Interviewer: A lone tryptophan marks this site on an ArsR family transcriptional regulator from an Acidobacteriota bacterium.

The target is: MTDTELRELQRVTLDEVERGQILLVLANAYPRRLTPKVLRYLLKKRCYDLDSDNLDFHMEYLREKGGWVSIEGCEGSGQARPVRITPAGIDLIDSAS

The starting nanobody is: QVKLQESGGGLVQPGGSLRLSCASSVPVRKLNVTGWYRQAPGKQRELVAGITSTGIIFYADSVKGRFTISRDDAKNTVFLQMNSLTTEDTAVYYCNALLRRGVFYLQYWGQGTQVTVSS

Predicted complex (target, then binder):
């Protein structure tokens, strides 16, 4: 019993926490979209310092894995590509309550 | 979303005691981990104590024997009893909660409460 819960806590990784924080920041902005630049700034103010490549990787993961974020614009176009949490992402956060 | 509100901070003399409270907007028993971090000036935020949904408790070595974490499920509140305080305990204390969602964790923070130990 106690060992199982301790092992679960030990498996918590920075990637898992960073993905959750991305969703929480985007949920606070909903329905507004945030550019990756603004998103990185807000995450850093919450003590989560992600570089651009890590943030891009997490955003694509969240989009592909569960459709929890929506990304505007064409990849590789030089555009800012604003991001927003989807209703599926909001439902996931709210189901905790 | 989970909202956390700390209270009970203040100024206390060395050797004194304070009790911090963290009120949660959701039942604490549904939070995988609830606990306390602190951040002293010029230092990184550090874990102080935590309690799991099933009641497993853990402490940082620097506070063992002096601090006690507890929770009151009826009040949705987690407490940190701090005894034998020293100036090295001076910090902003933050309530923190982890909530598992599939393949990631949601981490929630309170706004912090200042504890100052000074003669």
């Amino acid at each position: 019993m106690t060992d199982t819960e301790l092992r679960e806590l030990q498996r918590v990784t920075l990637d898992e926490v960073e993905r959750g924080q991305i969703l929480l920041v985007l949920a606070n902005a909903y329905p507004r979209r945030l550019t990756p630049k603004v998103l990185r700034y807000l995450l850093k103010k919450r003590c989560y310092d992600l570089d651009s490549d890590n943030l891009d990787f997490h955003m694509e993961y969240l989009r592909e894995k569960g459709g929890w974020v929506s990304i505007e614009g064409c990849e590789g176009s030089g555009q800012a590509r604003p991001v927003r949490i989807t209703p599926a992402g909001i439902d996931l956060i709210d189901s905790a309550s | 979303q989970v909202k956390l509100q700390e209270s009970g901070g203040g100024l206390v003399q060395p050797g004194g005691s304070l009790r911090l409270s963290c009120a949660s907007s959701v039942p604490v028993r549904k939070l995988n981990v609830t606990g306390w971090y602190r951040q002293a000036p010029g230092k990184q935020r550090e874990l102080v104590a935590g309690i799991t949904s099933t009641g497993i408790i853990f402490y940082a070595d620097s506070v063992k024997g002096r601090f006690t974490i507890s929770r009151d499920d009826a009040k949705n509140t987690v407490f940190l009893q701090m005894n034998s305080l020293t100036t090295e305990d001076t910090a902003v204390y933050y309530c923190n909660a982890l909530l598992r969602r599939g393949v990631f964790y949601l981490q929630y923070w309170g706004q912090g409460t200042q504890v100052t130990v000074s003669s």

How do they meet?

Designer: Mostly through the binder's CDR3 loop. Numbering sequentially along each chain, binder F104 rests against that tryptophan, target W68, while binder L106 covers target G20, L24 and I93. Every structure and every effect on binding here comes from computation, not measurement.

Interviewer: What does Q107A do in the binder's CDR3?

Designer: It makes a poorer predicted binder. The glutamine lies against target V17 and hydrogen-bonds to target Y48, with a backbone bond to target Q21. Alanine leaves no reliable pose, which suggests the longer side chain helps anchor the loop.

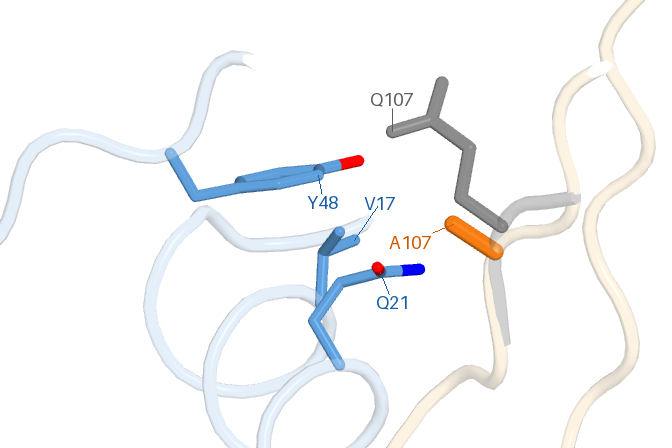
Q107A beside target V17, Q21 and Y48, with the old side chain gray, the new one orange and target residues blue. Only one of the repeated predictions is pictured each time, with dashes for its possible hydrogen bonds; a bond that most other predictions lack is treated as absent in the text.

Interviewer: And T54H and I56S in CDR2, with R101Y in CDR3?

Designer: Predicted binding is weaker than at the start. Of the three original residues, only R101 has steady contacts, including hydrogen bonds to target S95 and the L92 backbone. The variant's placement is uncertain, so I can't single out a cause.

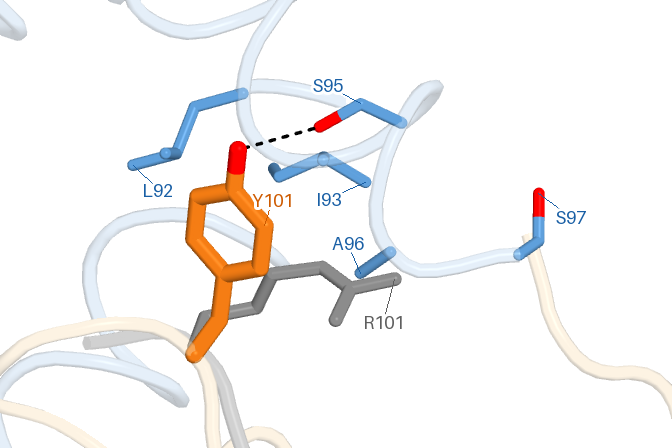
R101Y near target L92, S95 and A96.

Interviewer: What about I56F, R101D and L106F?

Designer: That variant is less likely to bind, by the model. Aspartate reverses the charge at 101, and phenylalanine may be too bulky for the leucine's place over target G20. Without a dependable pose, both explanations are guesses.

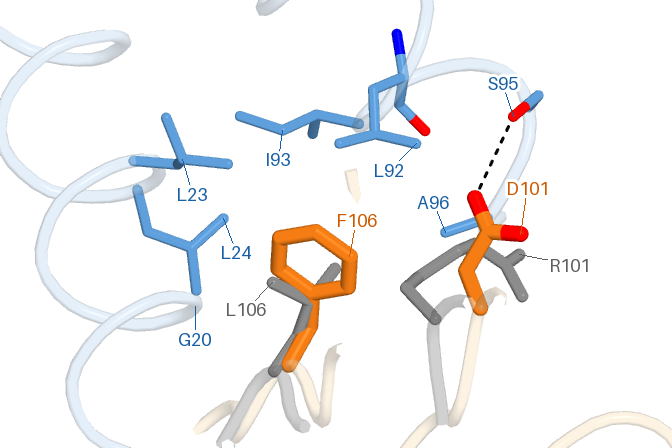
L106F and R101D with target G20, L24, L92 and I93.

Interviewer: Suppose the substitutions are T54S, R101A and L106E.

Designer: Predicted binding is weaker, so the starting design stays. No convincing pose emerges. Putting a charged glutamate against target L24 and I93 is plausibly costly, though this variant doesn't isolate it.

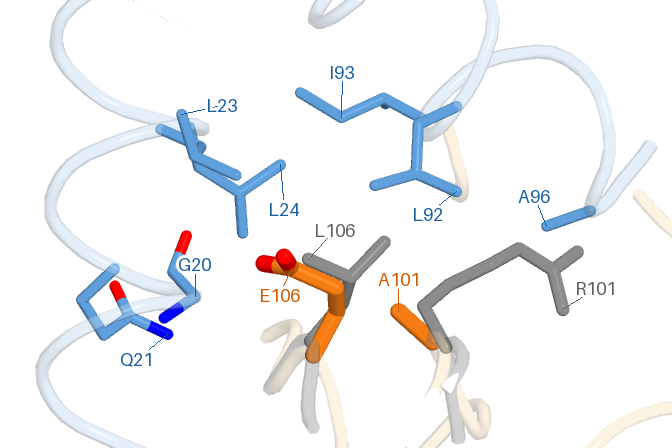
L106E and R101A, overlaid on the earlier pose, near target L24, L92 and I93.

Interviewer: How does R100K fare alone?

Designer: Predicted binding is essentially unchanged, and arginine stays. Neither side chain keeps steady contact with the target from this CDR3 position, and both are positive.

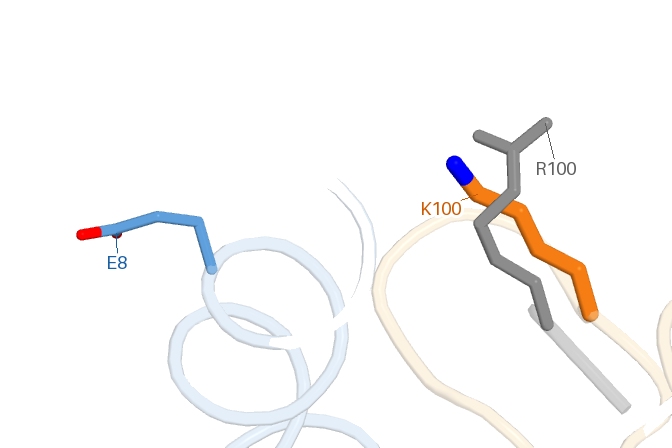
R100K with target E8.

Interviewer: What about V33A in CDR1 with V103E in CDR3?

Designer: This is a far better predicted binder and becomes the best design so far. Binder V103 simply leans on target Y61. Glutamate also hydrogen-bonds to it, touches target W68 and forms a salt bridge with target K65. Binder A33 meets target L6, where valine had no steady contact.

The pose shifts too. Framework Y37 gains hydrogen bonds to target E5 and the L6 backbone, while binder L99 and R101 leave target A96. Either substitution, or both, could drive the gain.

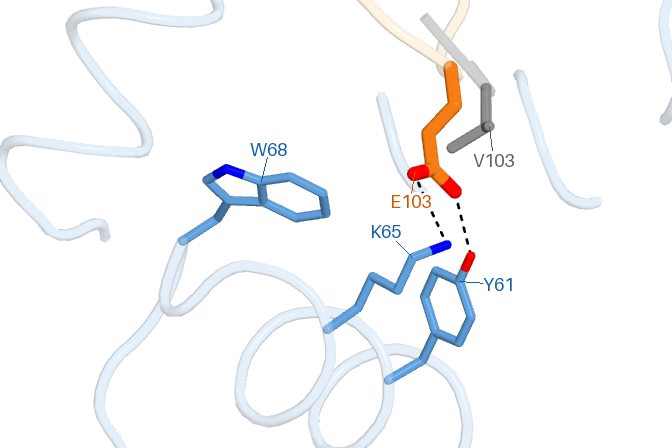
V103E among target Y61, K65 and W68.

Interviewer: Building on that, what do T52I, S53R and Y108K do?

Designer: They make predicted binding far weaker, with no trustworthy pose. Binder T52 normally sits against target L9, and binder Y108 against target L24. Lysine may cover that leucine poorly, and arginine may crowd target Q10, which the serine only grazes.

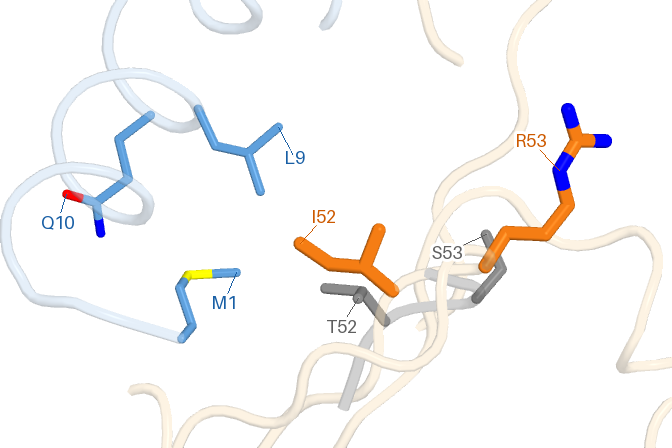
T52I and S53R near target L9 and Q10.

Interviewer: And N32Y, A33M and L106M?

Designer: The result is a much poorer predicted binder. Binder Y32 trades target Q10 for V12 and hydrogen bonds to target E8, while M106 keeps the leucine's partners. But binder M33 loses target L6, and framework Y37 loses both its hydrogen bonds. Since valine also lacks that contact, position 33 may need to be small.

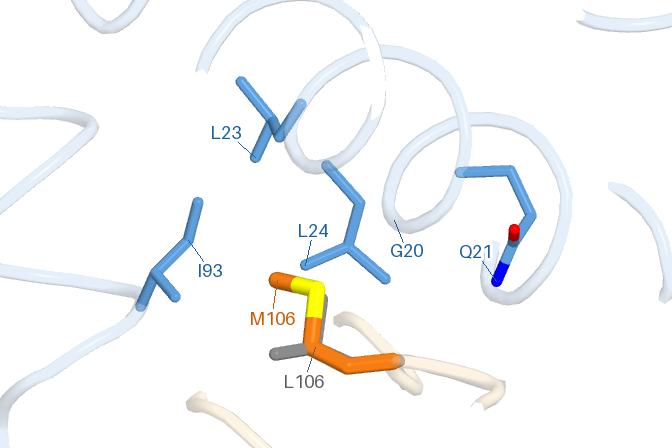
L106M against target G20, L24 and I93.

Interviewer: What happens with S53N and T54A in CDR2?

Designer: Predicted binding is weaker. Both original residues just brush target Q10; asparagine still does, but alanine doesn't. Contacts also disappear elsewhere, including binder N96 with target L6. The small local changes don't clearly explain the result.

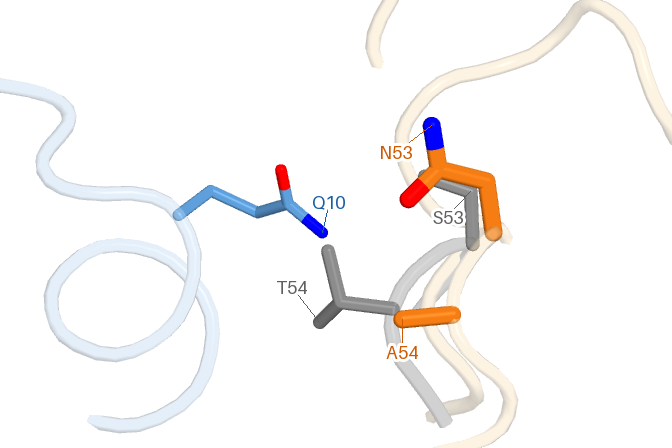
S53N and T54A beside target Q10.

Interviewer: How about V26I, F58Y and G102E, one in each CDR?

Designer: Together they give a better predicted binder, and all three carry forward. Glycine hardly reaches target L92, whereas glutamate lies against both it and target W68. Binder Y58 keeps the ring's contacts with target T4 and L9, and I26 has no steady partner here. Added packing at 102 is a plausible reason, but it isn't isolated.

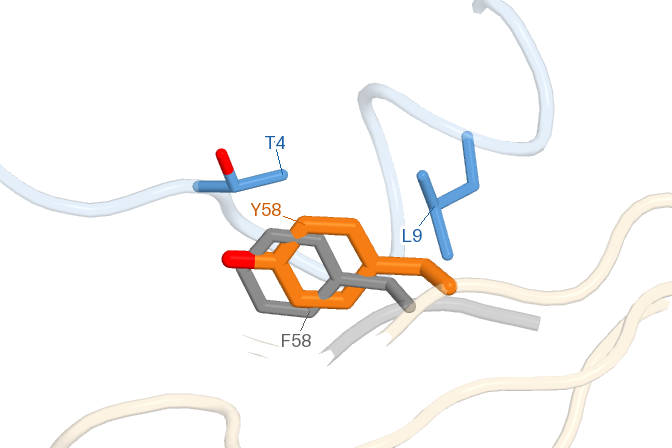
F58Y against target T4 and L9.

Interviewer: What does R101A do by itself?

Designer: Predicted binding is stronger, making this the best design so far. Alanine gives up a hydrogen bond to the backbone of target L92 but still rests against that residue. Perhaps the bond doesn't repay the cost of restraining a long, charged side chain. The earlier loss involving R101A may therefore reflect its companion substitutions or the different background.

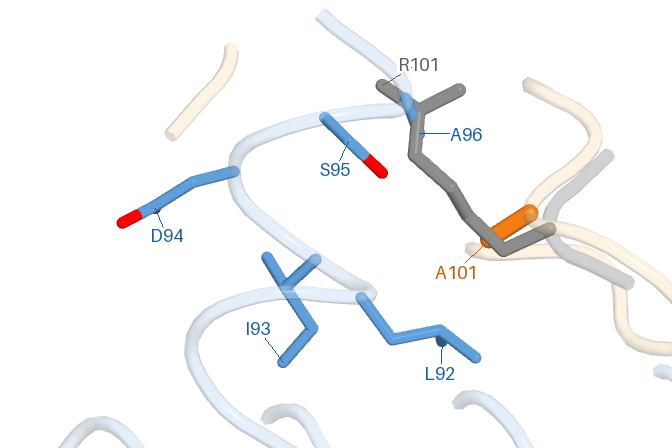
R101A near target L92, I93 and A96.

Interviewer: And Y58N, F104H and L106Y?

Designer: By the model, that variant is far less likely to bind, and its placement is unresolved. Binder F104 sits among target R19, L23, Y61, L62 and W68, a largely nonpolar hollow. All three substitutions put more polar groups at packing positions, which probably suits those surfaces poorly.

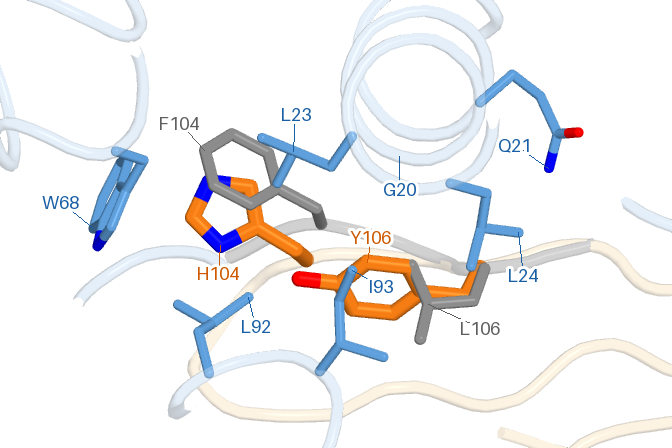
F104H and L106Y, overlaid on the earlier pose, with target L23, L24, W68 and I93.

Interviewer: What about Y58F, L99A and F104D?

Designer: Predicted binding is much weaker, and no reliable pose appears. Alanine shortens a side chain that reaches target A96 and S97, while aspartate would bring a charge beside target L23 and W68. Either could hurt.

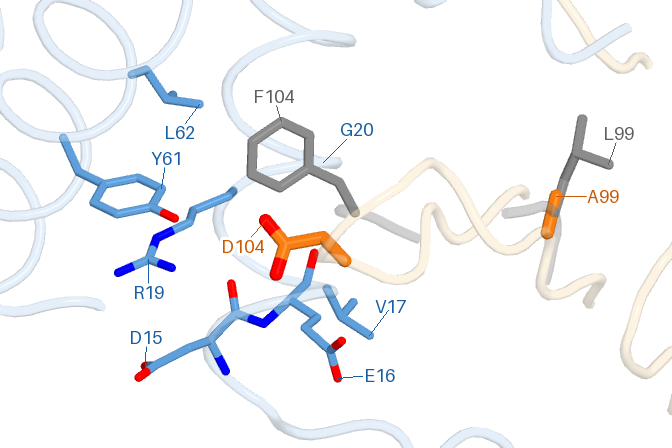
F104D and L99A, overlaid on the earlier pose, with target E16, R19, Y61 and L62.

Interviewer: Suppose Y58F comes with N32E and Q107A instead.

Designer: That is a poorer predicted binder, although binder E32 and S53 gain hydrogen bonds to target Q10. A107 keeps the backbone bond to target Q21 but loses target V17 and Y48, and framework W109 loses its bond to Y48 too. This agrees with Q107A alone, without proving it responsible here.

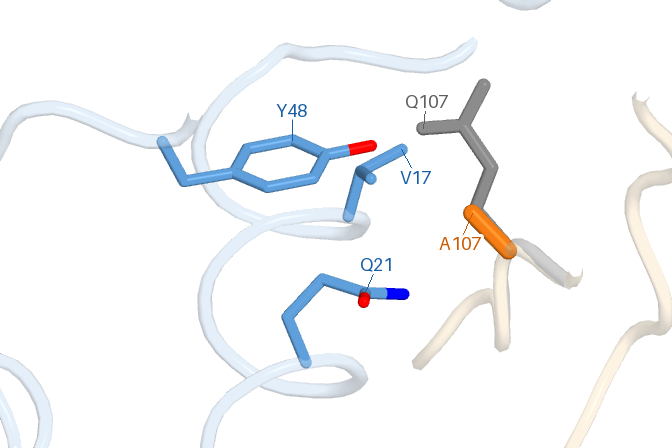
Q107A with target V17, Q21 and Y48.

Interviewer: What does F104P do?

Designer: It makes binding more likely, by the model, and is kept. Proline retains target R19, L23 and W68, gives up Y61 and L62, and adds L92. Neighboring binder E103 switches its salt bridge from target K65 to R19, loses its hydrogen bond to target Y61 and approaches the like-charged target E16. Binder Y105 gains contact with target V17. With such mixed changes, one inference is that proline helps by stiffening the loop while staying nonpolar.

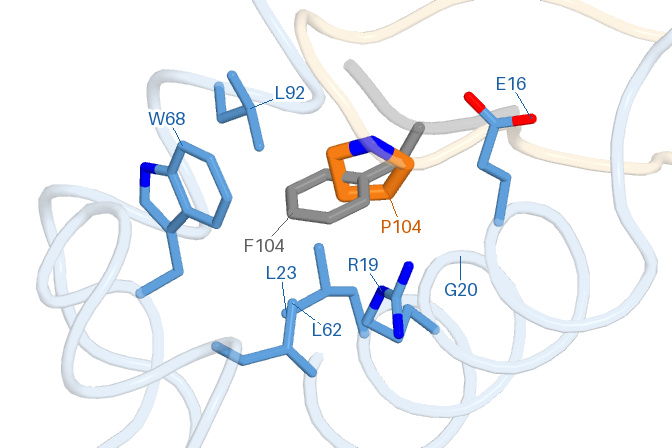
F104P among target R19, L23, W68 and L92.

Interviewer: From there, how do L99M, E102R and L106G fare?

Designer: Predicted binding is far weaker, with no dependable pose. Glycine removes the side chain covering target G20, L24 and I93, and arginine reverses the charge beside target W68 and L92. Methionine also alters the residue facing target A96, so the cause is unclear.

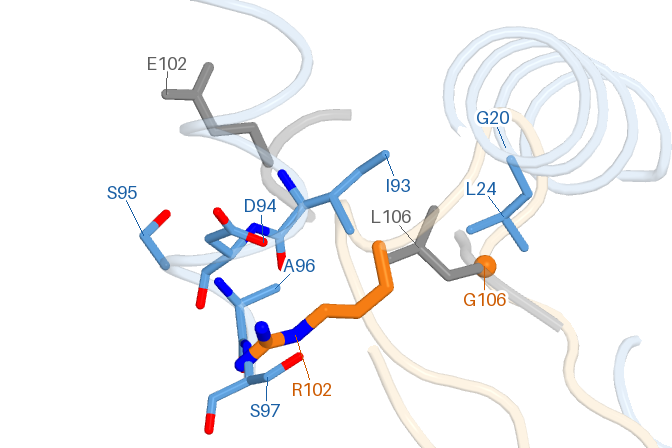
E102R and L106G, overlaid on the earlier pose, near target G20, L24 and I93.

Interviewer: And G50S and T52P in CDR2, with A97I in CDR3?

Designer: They yield a much poorer predicted binder. Proline loses the threonine's contacts with target L9 and Q10. Serine only skims target L6, and isoleucine loses the alanine's faint contact with it. Binder N32 and A33 also let go of target Q10 and L6, respectively, suggesting this whole face fits less closely.

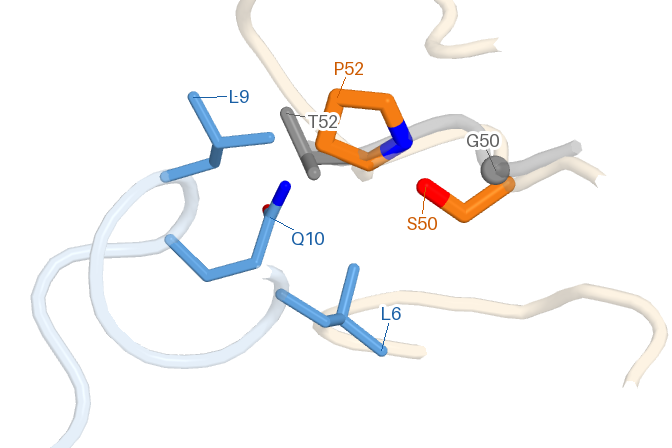
T52P and G50S near target L6, L9 and Q10.

Interviewer: What about T52M with A101W?

Designer: The model makes that variant far less likely to bind and cannot place it confidently. Threonine fits against target L9 and Q10, and alanine against target L92. Larger side chains may disturb either fit.

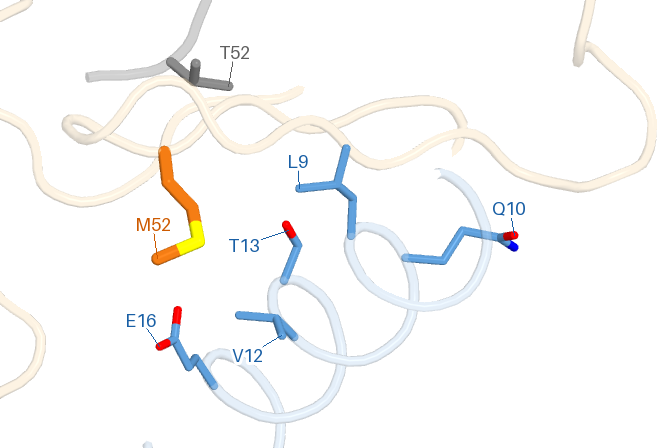
T52M near target L9, Q10 and V12.

Interviewer: Which design is best overall?

Designer: The one carrying V26I, V33A, F58Y, R101A, G102E, V103E and F104P. It is a far better predicted binder than the start, with a confidently modelled interface.

Its sequence is: QVKLQESGGGLVQPGGSLRLSCASSIPVRKLNATGWYRQAPGKQRELVAGITSTGIIYYADSVKGRFTISRDDAKNTVFLQMNSLTTEDTAVYYCNALLRAEEPYLQYWGQGTQVTVSS

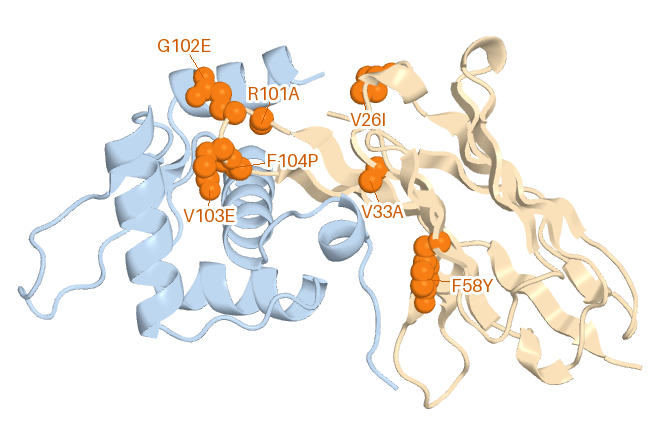
The final complex, with the target pale blue, the binder pale orange and side chains that differ from the start as orange spheres.

Interviewer: So what does this target want from a binder?

Designer: The predictions favor a CDR3 that covers the surface around target W68, L23 and L92, with compact alanine at binder 101 and proline at 104, each supported by a single substitution. Glutamates fit at 102 and 103, the first packing against the target and the second pairing with a positive charge, though both arrive with other substitutions. Binder Y105 holds the backbone of target E16, binder L106 and Y108 cover target L24, and binder Q107 reaches target V17 and Y48.

At a second patch, from target T4 to Q10, they favor a small residue at binder 33, threonine at 52, an aromatic ring at 58 and the hydrogen-bonding framework Y37.

They argue against trimming Q107 to alanine. More tentatively, because the evidence comes from combined substitutions, they disfavor polar or charged residues at 104, replacing leucine at 106, and adding bulk at 33 or 52.